# Mutating a nanobody against a Cytobacillus response regulator

The target is a response regulator receiver domain-containing protein from Cytobacillus.

Target sequence: MNRDTIMVIHEKSPFQDGLVKLIDLKFGHLFKVIKTETSKLQLYENGCVPKLIILEKVINPKTVEFLIKMRNMGSKLILVTLDASEITELELNLFNAFLVKNMRTSEMLKVMEDLLDYKESYVHPDFGDIFLKKLINA

Starting nanobody, numbered sequentially along the chain: EVQLVESGGGVVQPGGSLRLSCAASGFEIDQLGMYWYRQAAGIERELIATILFWRFRYYVDSVKGRFTISRDNSENTMYLQMNSLRAEDTGLYYCARFNVEEPKADYWGQGTLVTVSS

The predicted pose of the binder on its target:
């Protein structure tokens, strides 16, 4: 039997390693938790559609293409960043949820739980007026 | 081919209302961020409202509370409801869509003219 999937696109960081373990502890009884790399995303293009996809940064055009495909098929995309002020217009237009790395673990997991259950989006307060500034300067 | 066509502009008195439409073809209206811009004579286009794919909406301060951006997925059309219109709202109104390949507002329509005068 196939469980629904949560995908973490790994940036080879201690934060990401810890995040995957926390997600697996919280959700692993109901969801298959996949850790992968941008270089391997094509392996998943015709497979299951993850419920959540979590990543820190989007630089690669092939990653963008993959993310748009999955989102159009129902995935919710979560960006976790160190600095909310560095968000790009591309990221604003791709992601459902915007988190910062210094959130409490319990808050981060609660946001993920709500997105899996009923919420369409989340924006951490650190993003404040940044959205408007990026759209104005586009 | 992505195309956007604005309509609904016209002449209205101060305090009046108008609803602009932006009909989309070549993509689903809710796939990417969409924008309303306006251009007054002798001035650069300015962003006035945005709706992101997940329905998050932004408005610049000059229109906040008076204008409402929305979309109807079944009609593949975005709208701008403009209330309490003022003379300074006069201008050419454009809709645009986010361009993923070159991240920016793009795919501009031809514009629809709004004139607010007594």
């Amino acid at each position: 039997m196939n469980r629904d999937t949560i995908m973490v696109i790994h940036e080879k960081s201690p934060f990401q390693d810890g995040l995957v373990k926390l997600i697996d502890l919280k959700f692993g009884h109901l969801f298959k938790v996949i850790k992968t790399e941008t270089s391997k995303l094509q392996l998943y293009e015709n497979g299951c559609v993850p419920k959540l996809i979590i990543l820190e940064k989007v630089i690669n055009p092939k990653t963008v293409e993959f993310l748009i495909k999955m989102r159009n098929m129902g995935s919710k995309l979560i960006l976790v960043t160190l600095d909310a002020s560095e968000i790009t217009e591309l990221e604003l237009n791709l992601f459902n949820a915007f988190l910062v790395k210094n959130m409490r673990t319990s808050e981060m997991l609660k946001v993920m739980e709500d997105l899996l259950d009923y919420k369409e989006s989340y924006v951490h307060p650190d993003f404040g007026d940044i959205f408007l500034k990026k759209l104005i300067n586009a | 081919e992505v195309q956007l066509v604005e309509s609904g502009g016209g002449v209205v008195q101060p305090g009046g209302s108008l609803r602009l439409s932006c009909a989309a073809s070549g993509f689903e209206i809710d796939q990417l961020g969409m924008y309303w811009y306006r251009q007054a004579a002798g001035i650069e286009r300015e962003l006035i409202a945005t709706i992101l794919f997940w329905r998050f909406r932004y408005y610049v301060d000059s229109v906040k509370g008076r204008f409402t951006i929305s979309r109807d997925n079944s009609e593949n059309t975005m709208y701008l409801q403009m209330n309490s219109l003022r003379a300074e709202d006069t201008g050419l109104y454009y809709c645009a869509r986010f361009n993923v390949e070159e991240p920016k507002a793009d795919y501009w329509g031809q514009g629809t003219l709004v004139t607010v005068s007594s």

None of these binders has been made or assayed, so every structure and binding effect is a prediction.

## Tyr35→Phe + Phe98→Val

True or false: would Tyr35→Phe + Phe98→Val boost predicted affinity? False; it falls steeply.

In the starting binder, Tyr35 of the CDR1 loop hydrogen-bonds to target Glu89 and rests against Leu135, while Phe98 of CDR3 covers target Glu89, Leu90 and Asn93. The mutations remove a hydroxyl and a broad ring, and the variant has no reliable modelled position on the target. Either loss could be responsible. The starting design remains the incumbent, the best design so far.

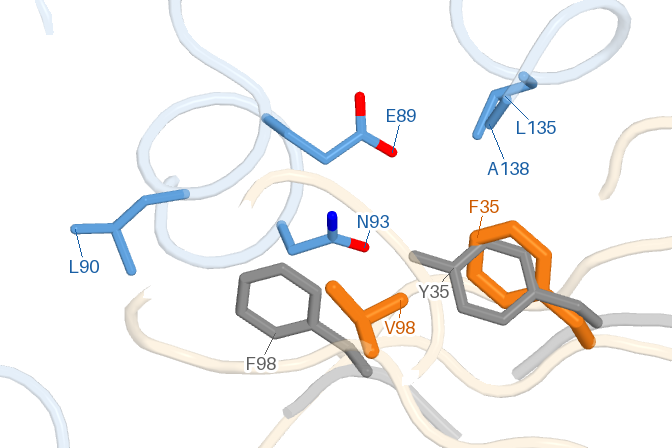
Binder Tyr35→Phe + Phe98→Val, with old side chains gray and new ones orange, beside target Glu89, Leu90, Asn93 and Leu135 in blue. Dashes in these pictures mark polar contacts in a single prediction; the text counts only contacts that most of the models share.

## Phe56→Asn + Val100→Ala

Is predicted binding increased, decreased or unchanged by Phe56→Asn + Val100→Ala? Greatly decreased.

The incumbent's Phe56, in CDR2, lies against target Phe131, and its Val100, in CDR3, meets target Ile68. Polar asparagine and small alanine offer less greasy surface, which plausibly weakens both patches, although the variant's placement is too uncertain to show it. Neither mutation is kept.

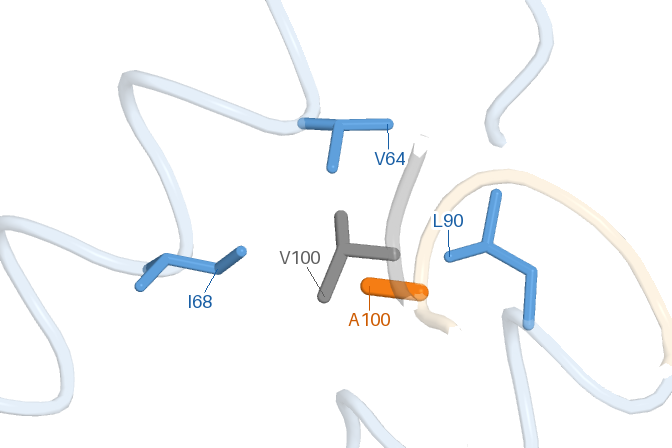
Binder Val100→Ala, overlaid on the earlier design's pose, near target Val64, Ile68 and Leu90.

## Phe53→His + Tyr58→Ile

Can you tell whether Phe53→His + Tyr58→Ile improves affinity? Yes, predicted affinity improves greatly, and this variant becomes the incumbent.

Both positions lie in CDR2. Binder Phe53 leans on target Arg71 and the stretch from Asn93 to Asn96 without hydrogen bonding. Histidine still presses against Arg71 and Leu94, and adds hydrogen bonds to Arg71 and the backbone of Leu94 and Phe95. A ring carrying nitrogens seems well suited to these exposed polar groups.

Binder Ile58 touches the same target residues as the tyrosine it replaces: Phe131, Leu132 and Leu135. The new bonds are the more visible explanation, but the two mutations' contributions cannot be separated.

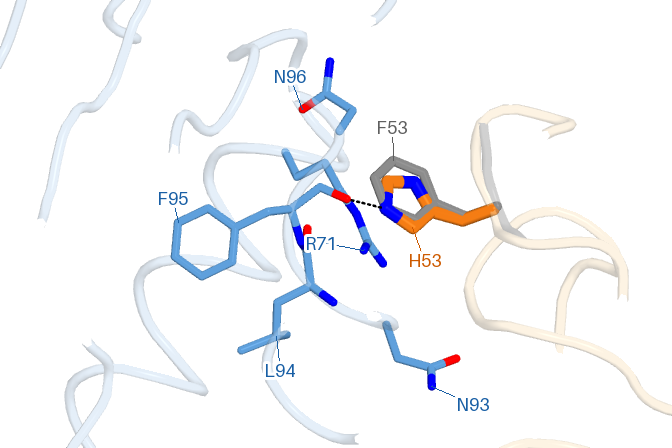
Binder Phe53→His beside target Arg71 and Asn93 through Asn96.

## Trp54→Arg + Phe98→Asn

Is it true that Trp54→Arg + Phe98→Asn would raise affinity? No; computed affinity goes far down.

Trp54, in the binder's CDR2, hydrogen-bonds to the backbone of target Phe95 and spreads across Asn96, Ser121, Val123 and the target's own Phe98. Replacing it and binder Phe98 trades two aromatic surfaces for charged or polar groups, probably a poor match for these partly hydrophobic sites. No dependable complex emerges, and the incumbent stays.

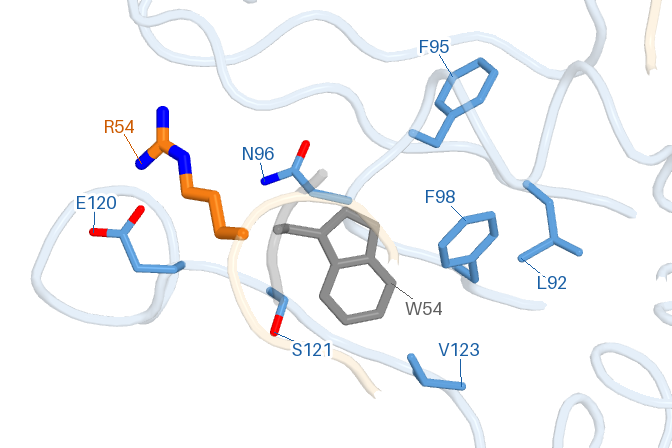
Binder Trp54→Arg, overlaid on the earlier pose, among target Phe95, Asn96, Phe98, Ser121 and Val123.

## Leu32→Gln + Tyr35→Gln + Phe98→Asn

How would you classify binding after Leu32→Gln + Tyr35→Gln + Phe98→Asn: stronger, weaker or unchanged? It is predicted to be much weaker.

The incumbent's Leu32, in CDR1, only grazes target Arg71 and Asn93, but its Tyr35 hydrogen-bonds to both Glu89 and Asn93, which binder Phe98 also touches. Amides can form hydrogen bonds, yet may lack the reach and rigid surface of these rings. The variant cannot be placed with confidence and is dropped.

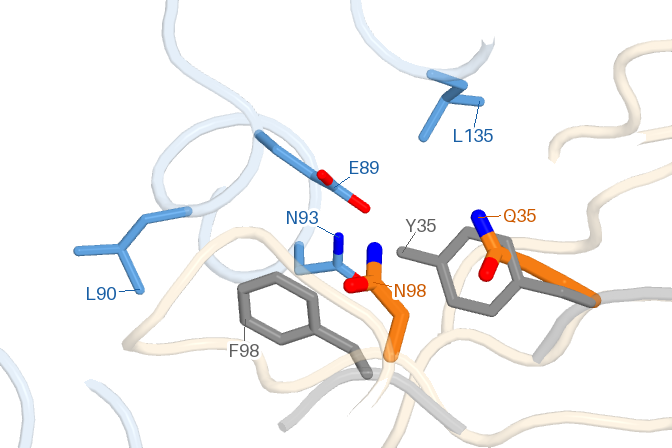
Binder Tyr35→Gln + Phe98→Asn, overlaid on the earlier pose, with target Glu89, Leu90, Asn93 and Leu135.

## Gln31→Pro + Arg57→Lys + Phe98→Gly

Would you say Gln31→Pro + Arg57→Lys + Phe98→Gly improves affinity? No, modelled affinity drops sharply.

Binder Gln31, in CDR1, bonds through its backbone to target Arg71, while Arg57, in CDR2, has no lasting target contact. Proline could distort CDR1, and glycine removes the side chain at binder position 98 altogether. Without a trustworthy pose, these remain inferences. The incumbent holds.

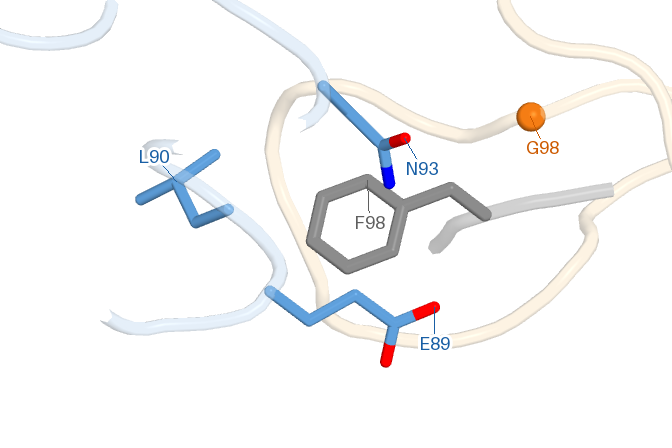
Binder Phe98→Gly facing target Glu89, Leu90 and Asn93.

## Tyr59→Phe + Phe98→Tyr

True or false: would Tyr59→Phe + Phe98→Tyr strengthen predicted binding? False; it weakens greatly.

Binder position 59, in CDR2, brushes target Leu132 with either ring. Tyr98 keeps the phenylalanine's neighbours and adds a hydrogen bond to the backbone of target Leu90. Binder Phe56 also gains contact with target Val123, and binder Val100 with Leu90 and Asn93.

However, the backbone bond from binder Gly33 to target Asn93 disappears. Perhaps accommodating the hydroxyl shifts the loops at a cost the added contacts cannot repay. The incumbent is retained.

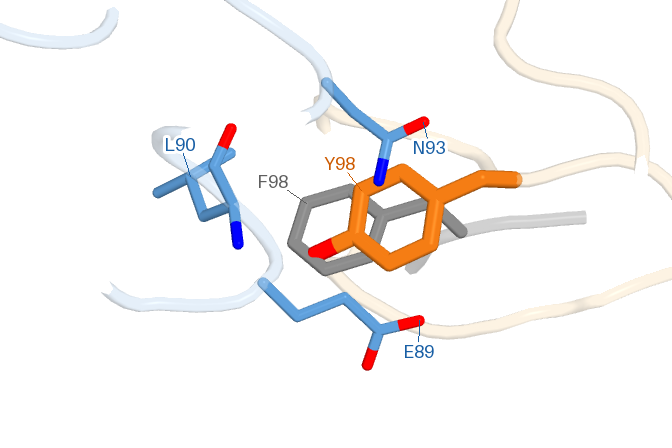
Binder Phe98→Tyr against target Glu89, Leu90 and Asn93.

## Phe56→Tyr + Glu102→Ser + Pro103→Ile

Does Phe56→Tyr + Glu102→Ser + Pro103→Ile leave predicted binding increased, decreased or unchanged? Increased, and all three mutations join the incumbent.

Binder Tyr56 keeps the contact with target Phe131. In CDR3, Ile103 meets target Leu90 as proline does, and position 102 has no stable partner before or after. The contacts therefore do not explain the gain. Isoleucine may fit Leu90 more snugly, or shedding a negative charge may help, but no mutation can be singled out.

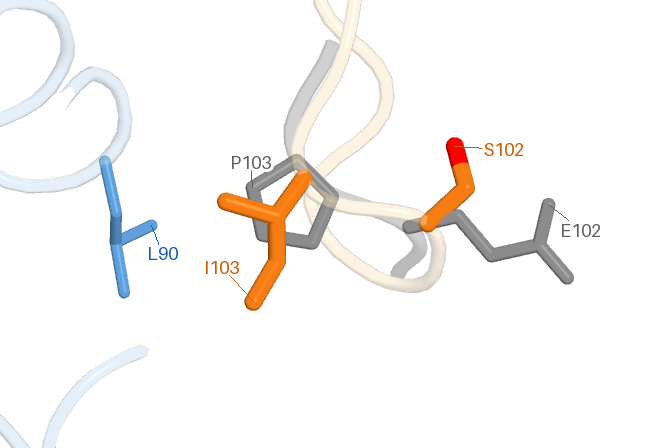
Binder Glu102→Ser + Pro103→Ile with target Leu90.

## His53→Leu + Phe98→Arg

Could you judge whether His53→Leu + Phe98→Arg improves affinity? It does not; predicted affinity drops far below the incumbent's.

Leucine's side chain cannot reproduce binder His53's hydrogen bonds to target Arg71, Leu94 and Phe95. Arginine puts a flexible, charged group where a ring covers target Leu90. Both changes could hurt, and the variant, which settles into no convincing pose, is discarded.

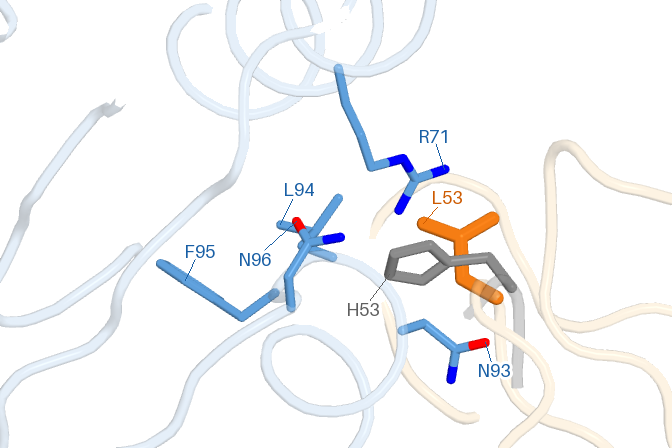
Binder His53→Leu, overlaid on the earlier pose, near target Arg71, Leu94 and Phe95.

## Trp54→Leu + Tyr56→Val

Is it true that Trp54→Leu + Tyr56→Val would boost affinity? No; expected affinity falls a long way.

Both replacements are hydrophobic, but smaller. Leucine lacks the ring NH that tryptophan can offer the backbone of target Phe95, and valine may fall short of target Phe131. The new contacts are uncertain, though the result suggests that greasiness alone is insufficient here. The incumbent stands.

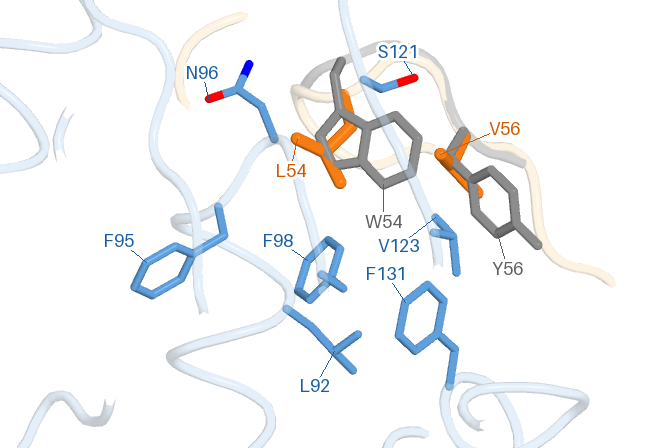
Binder Trp54→Leu + Tyr56→Val, overlaid on the earlier pose, with target Phe95, Phe98, Val123 and Phe131.

## Gln31→Asn + His53→Leu

Is affinity higher, lower or level with Gln31→Asn + His53→Leu? Much lower, by prediction.

Binder Asn31 preserves the backbone bond to target Arg71. Leu53 still nestles against target Arg71 and Leu94, but makes none of histidine's hydrogen bonds. Elsewhere, binder Tyr56 reaches target Val123 while Ile58 loses target Leu135. The missing bonds are the likeliest cause, though not an isolated one. Neither mutation carries forward.

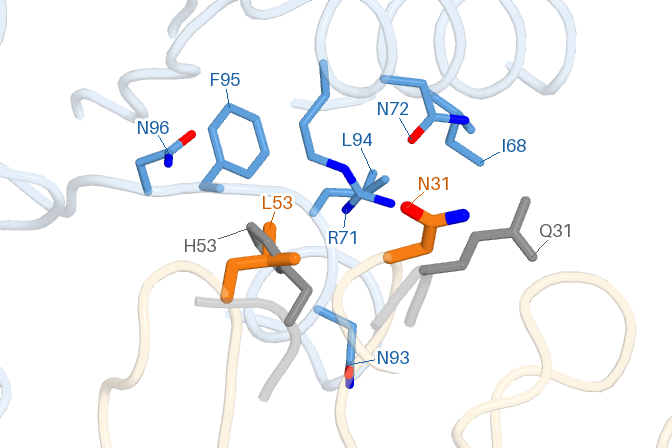
Binder Gln31→Asn + His53→Leu beside target Arg71, Asn72, Leu94 and Phe95.

## Leu32→Pro + Trp54→Phe

Would you expect Leu32→Pro + Trp54→Phe to improve affinity? No, computed affinity drops.

Binder Phe54 sits against target Phe95, Asn96, Phe98 and Ser121, but loses the hydrogen bond to Phe95 and the contact with Val123, which binder Tyr56 picks up. Pro32 gives up leucine's faint touch on target Arg71 and Asn93. An aromatic ring seems to do only part of tryptophan's job, although proline may share the blame. The incumbent stays.

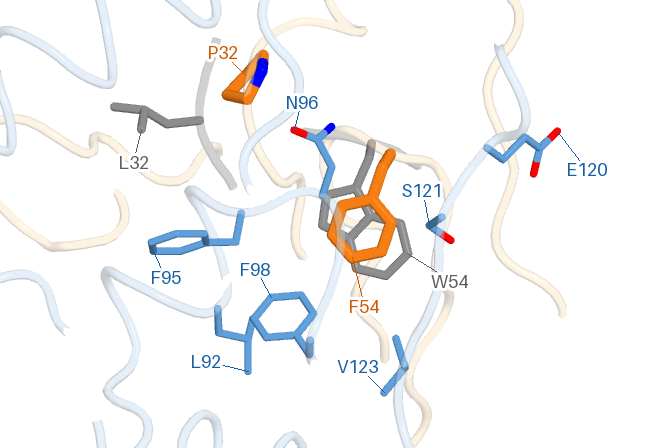
Binder Leu32→Pro + Trp54→Phe with target Phe95, Asn96, Phe98, Ser121 and Val123.

## Tyr56→Lys + Tyr59→Arg

True or false: would Tyr56→Lys + Tyr59→Arg raise predicted affinity? False; it goes down.

Binder Lys56 finds no regular partner, abandoning target Phe131, while Arg59 skims target Leu132 much as tyrosine does. Binder Ile103 also loses target Leu90. This fits a preference for a ring opposite Phe131, though the CDR3 loss could matter too. The variant is set aside.

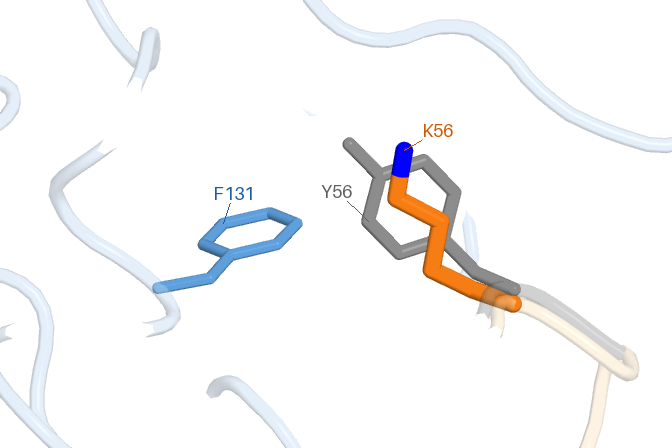
Binder Tyr56→Lys near target Phe131.

## Leu52→Ile + His53→Leu + Trp54→Arg

How would you classify binding with Leu52→Ile + His53→Leu + Trp54→Arg: increased, decreased or unchanged? Heavily decreased in the prediction.

The CDR2 contacts rearrange. Binder Ile52 presses on target Leu92, which leucine only brushes. Leu53 leaves target Arg71 for Phe95, Asn96, Phe98 and Ser121, largely tryptophan's former site, and Arg54 forms a salt bridge with target Glu120. Binder Tyr56 gains target Val123, while Ile58 loses target Leu135. The charge pair apparently cannot offset the lost hydrogen bonds and packing, and the incumbent remains.

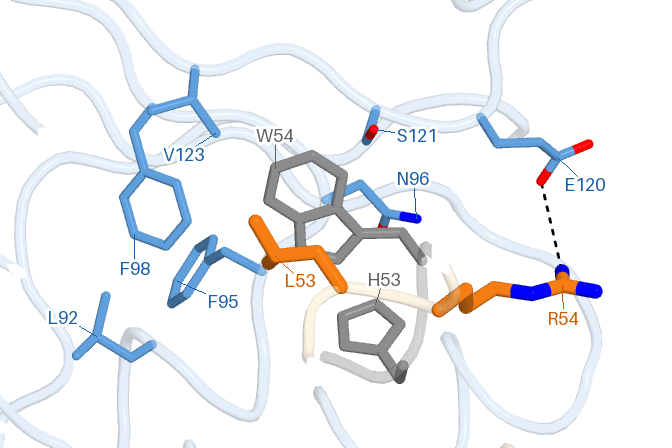
Binder His53→Leu + Trp54→Arg, with the old binder overlaid on the new pose, near target Phe95, Phe98, Glu120 and Ser121.

## Gly33→Phe + His53→Leu

Can you say whether Gly33→Phe + His53→Leu improves affinity? No, modelled affinity drops severely.

Binder Gly33, in CDR1, comes close enough to target Asn93 for a backbone hydrogen bond, so a bulky ring probably has no room. Leucine again removes the polar ring at binder position 53. No reliable pose is available to distinguish these effects, and the incumbent is unchanged.

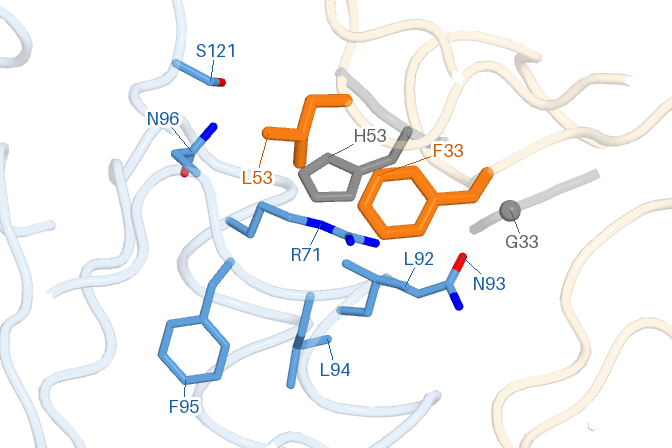
Binder Gly33→Phe + His53→Leu with target Arg71, Asn93, Leu94 and Phe95.

## The final design

The best design overall carries Phe53→His + Phe56→Tyr + Tyr58→Ile + Glu102→Ser + Pro103→Ile. It is predicted to bind far better than the start, with a confidently modelled interface.

Final sequence: EVQLVESGGGVVQPGGSLRLSCAASGFEIDQLGMYWYRQAAGIERELIATILHWRYRIYVDSVKGRFTISRDNSENTMYLQMNSLRAEDTGLYYCARFNVESIKADYWGQGTLVTVSS

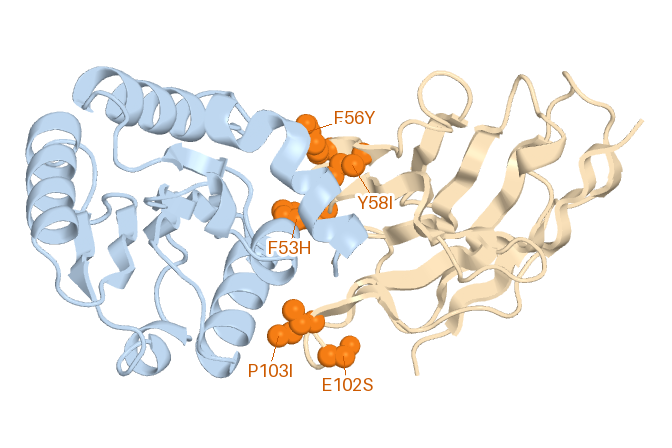
The final complex, with the target pale blue, the binder pale orange and side chains that differ from the start as orange spheres.

## What this target wants from a binder

Every variant combines mutations, so preferences at single positions are inferences. In CDR2, the predictions favor rings that also hydrogen-bond: His53 for target Arg71 and the Leu94 and Phe95 backbone, and Trp54 for that Phe95 backbone and the surface of target Phe98, Ser121 and Val123.

Along the target helix bearing Phe131, Leu132 and Leu135, they favor an aromatic residue at binder position 56 and a hydrophobic one at 58, supported by binder Leu47 and Thr50. Around target Glu89, Leu90 and Asn93, they favor the binder's tiny Gly33, hydrogen-bonding Tyr35, and nonpolar Phe98 and Ile103.

The predictions argue against replacing binder Phe98, even with tyrosine, against leucine at 53, and against smaller or charged side chains at 54 and 56. Extra contacts appear to be a poor trade when they cost the existing backbone hydrogen bonds.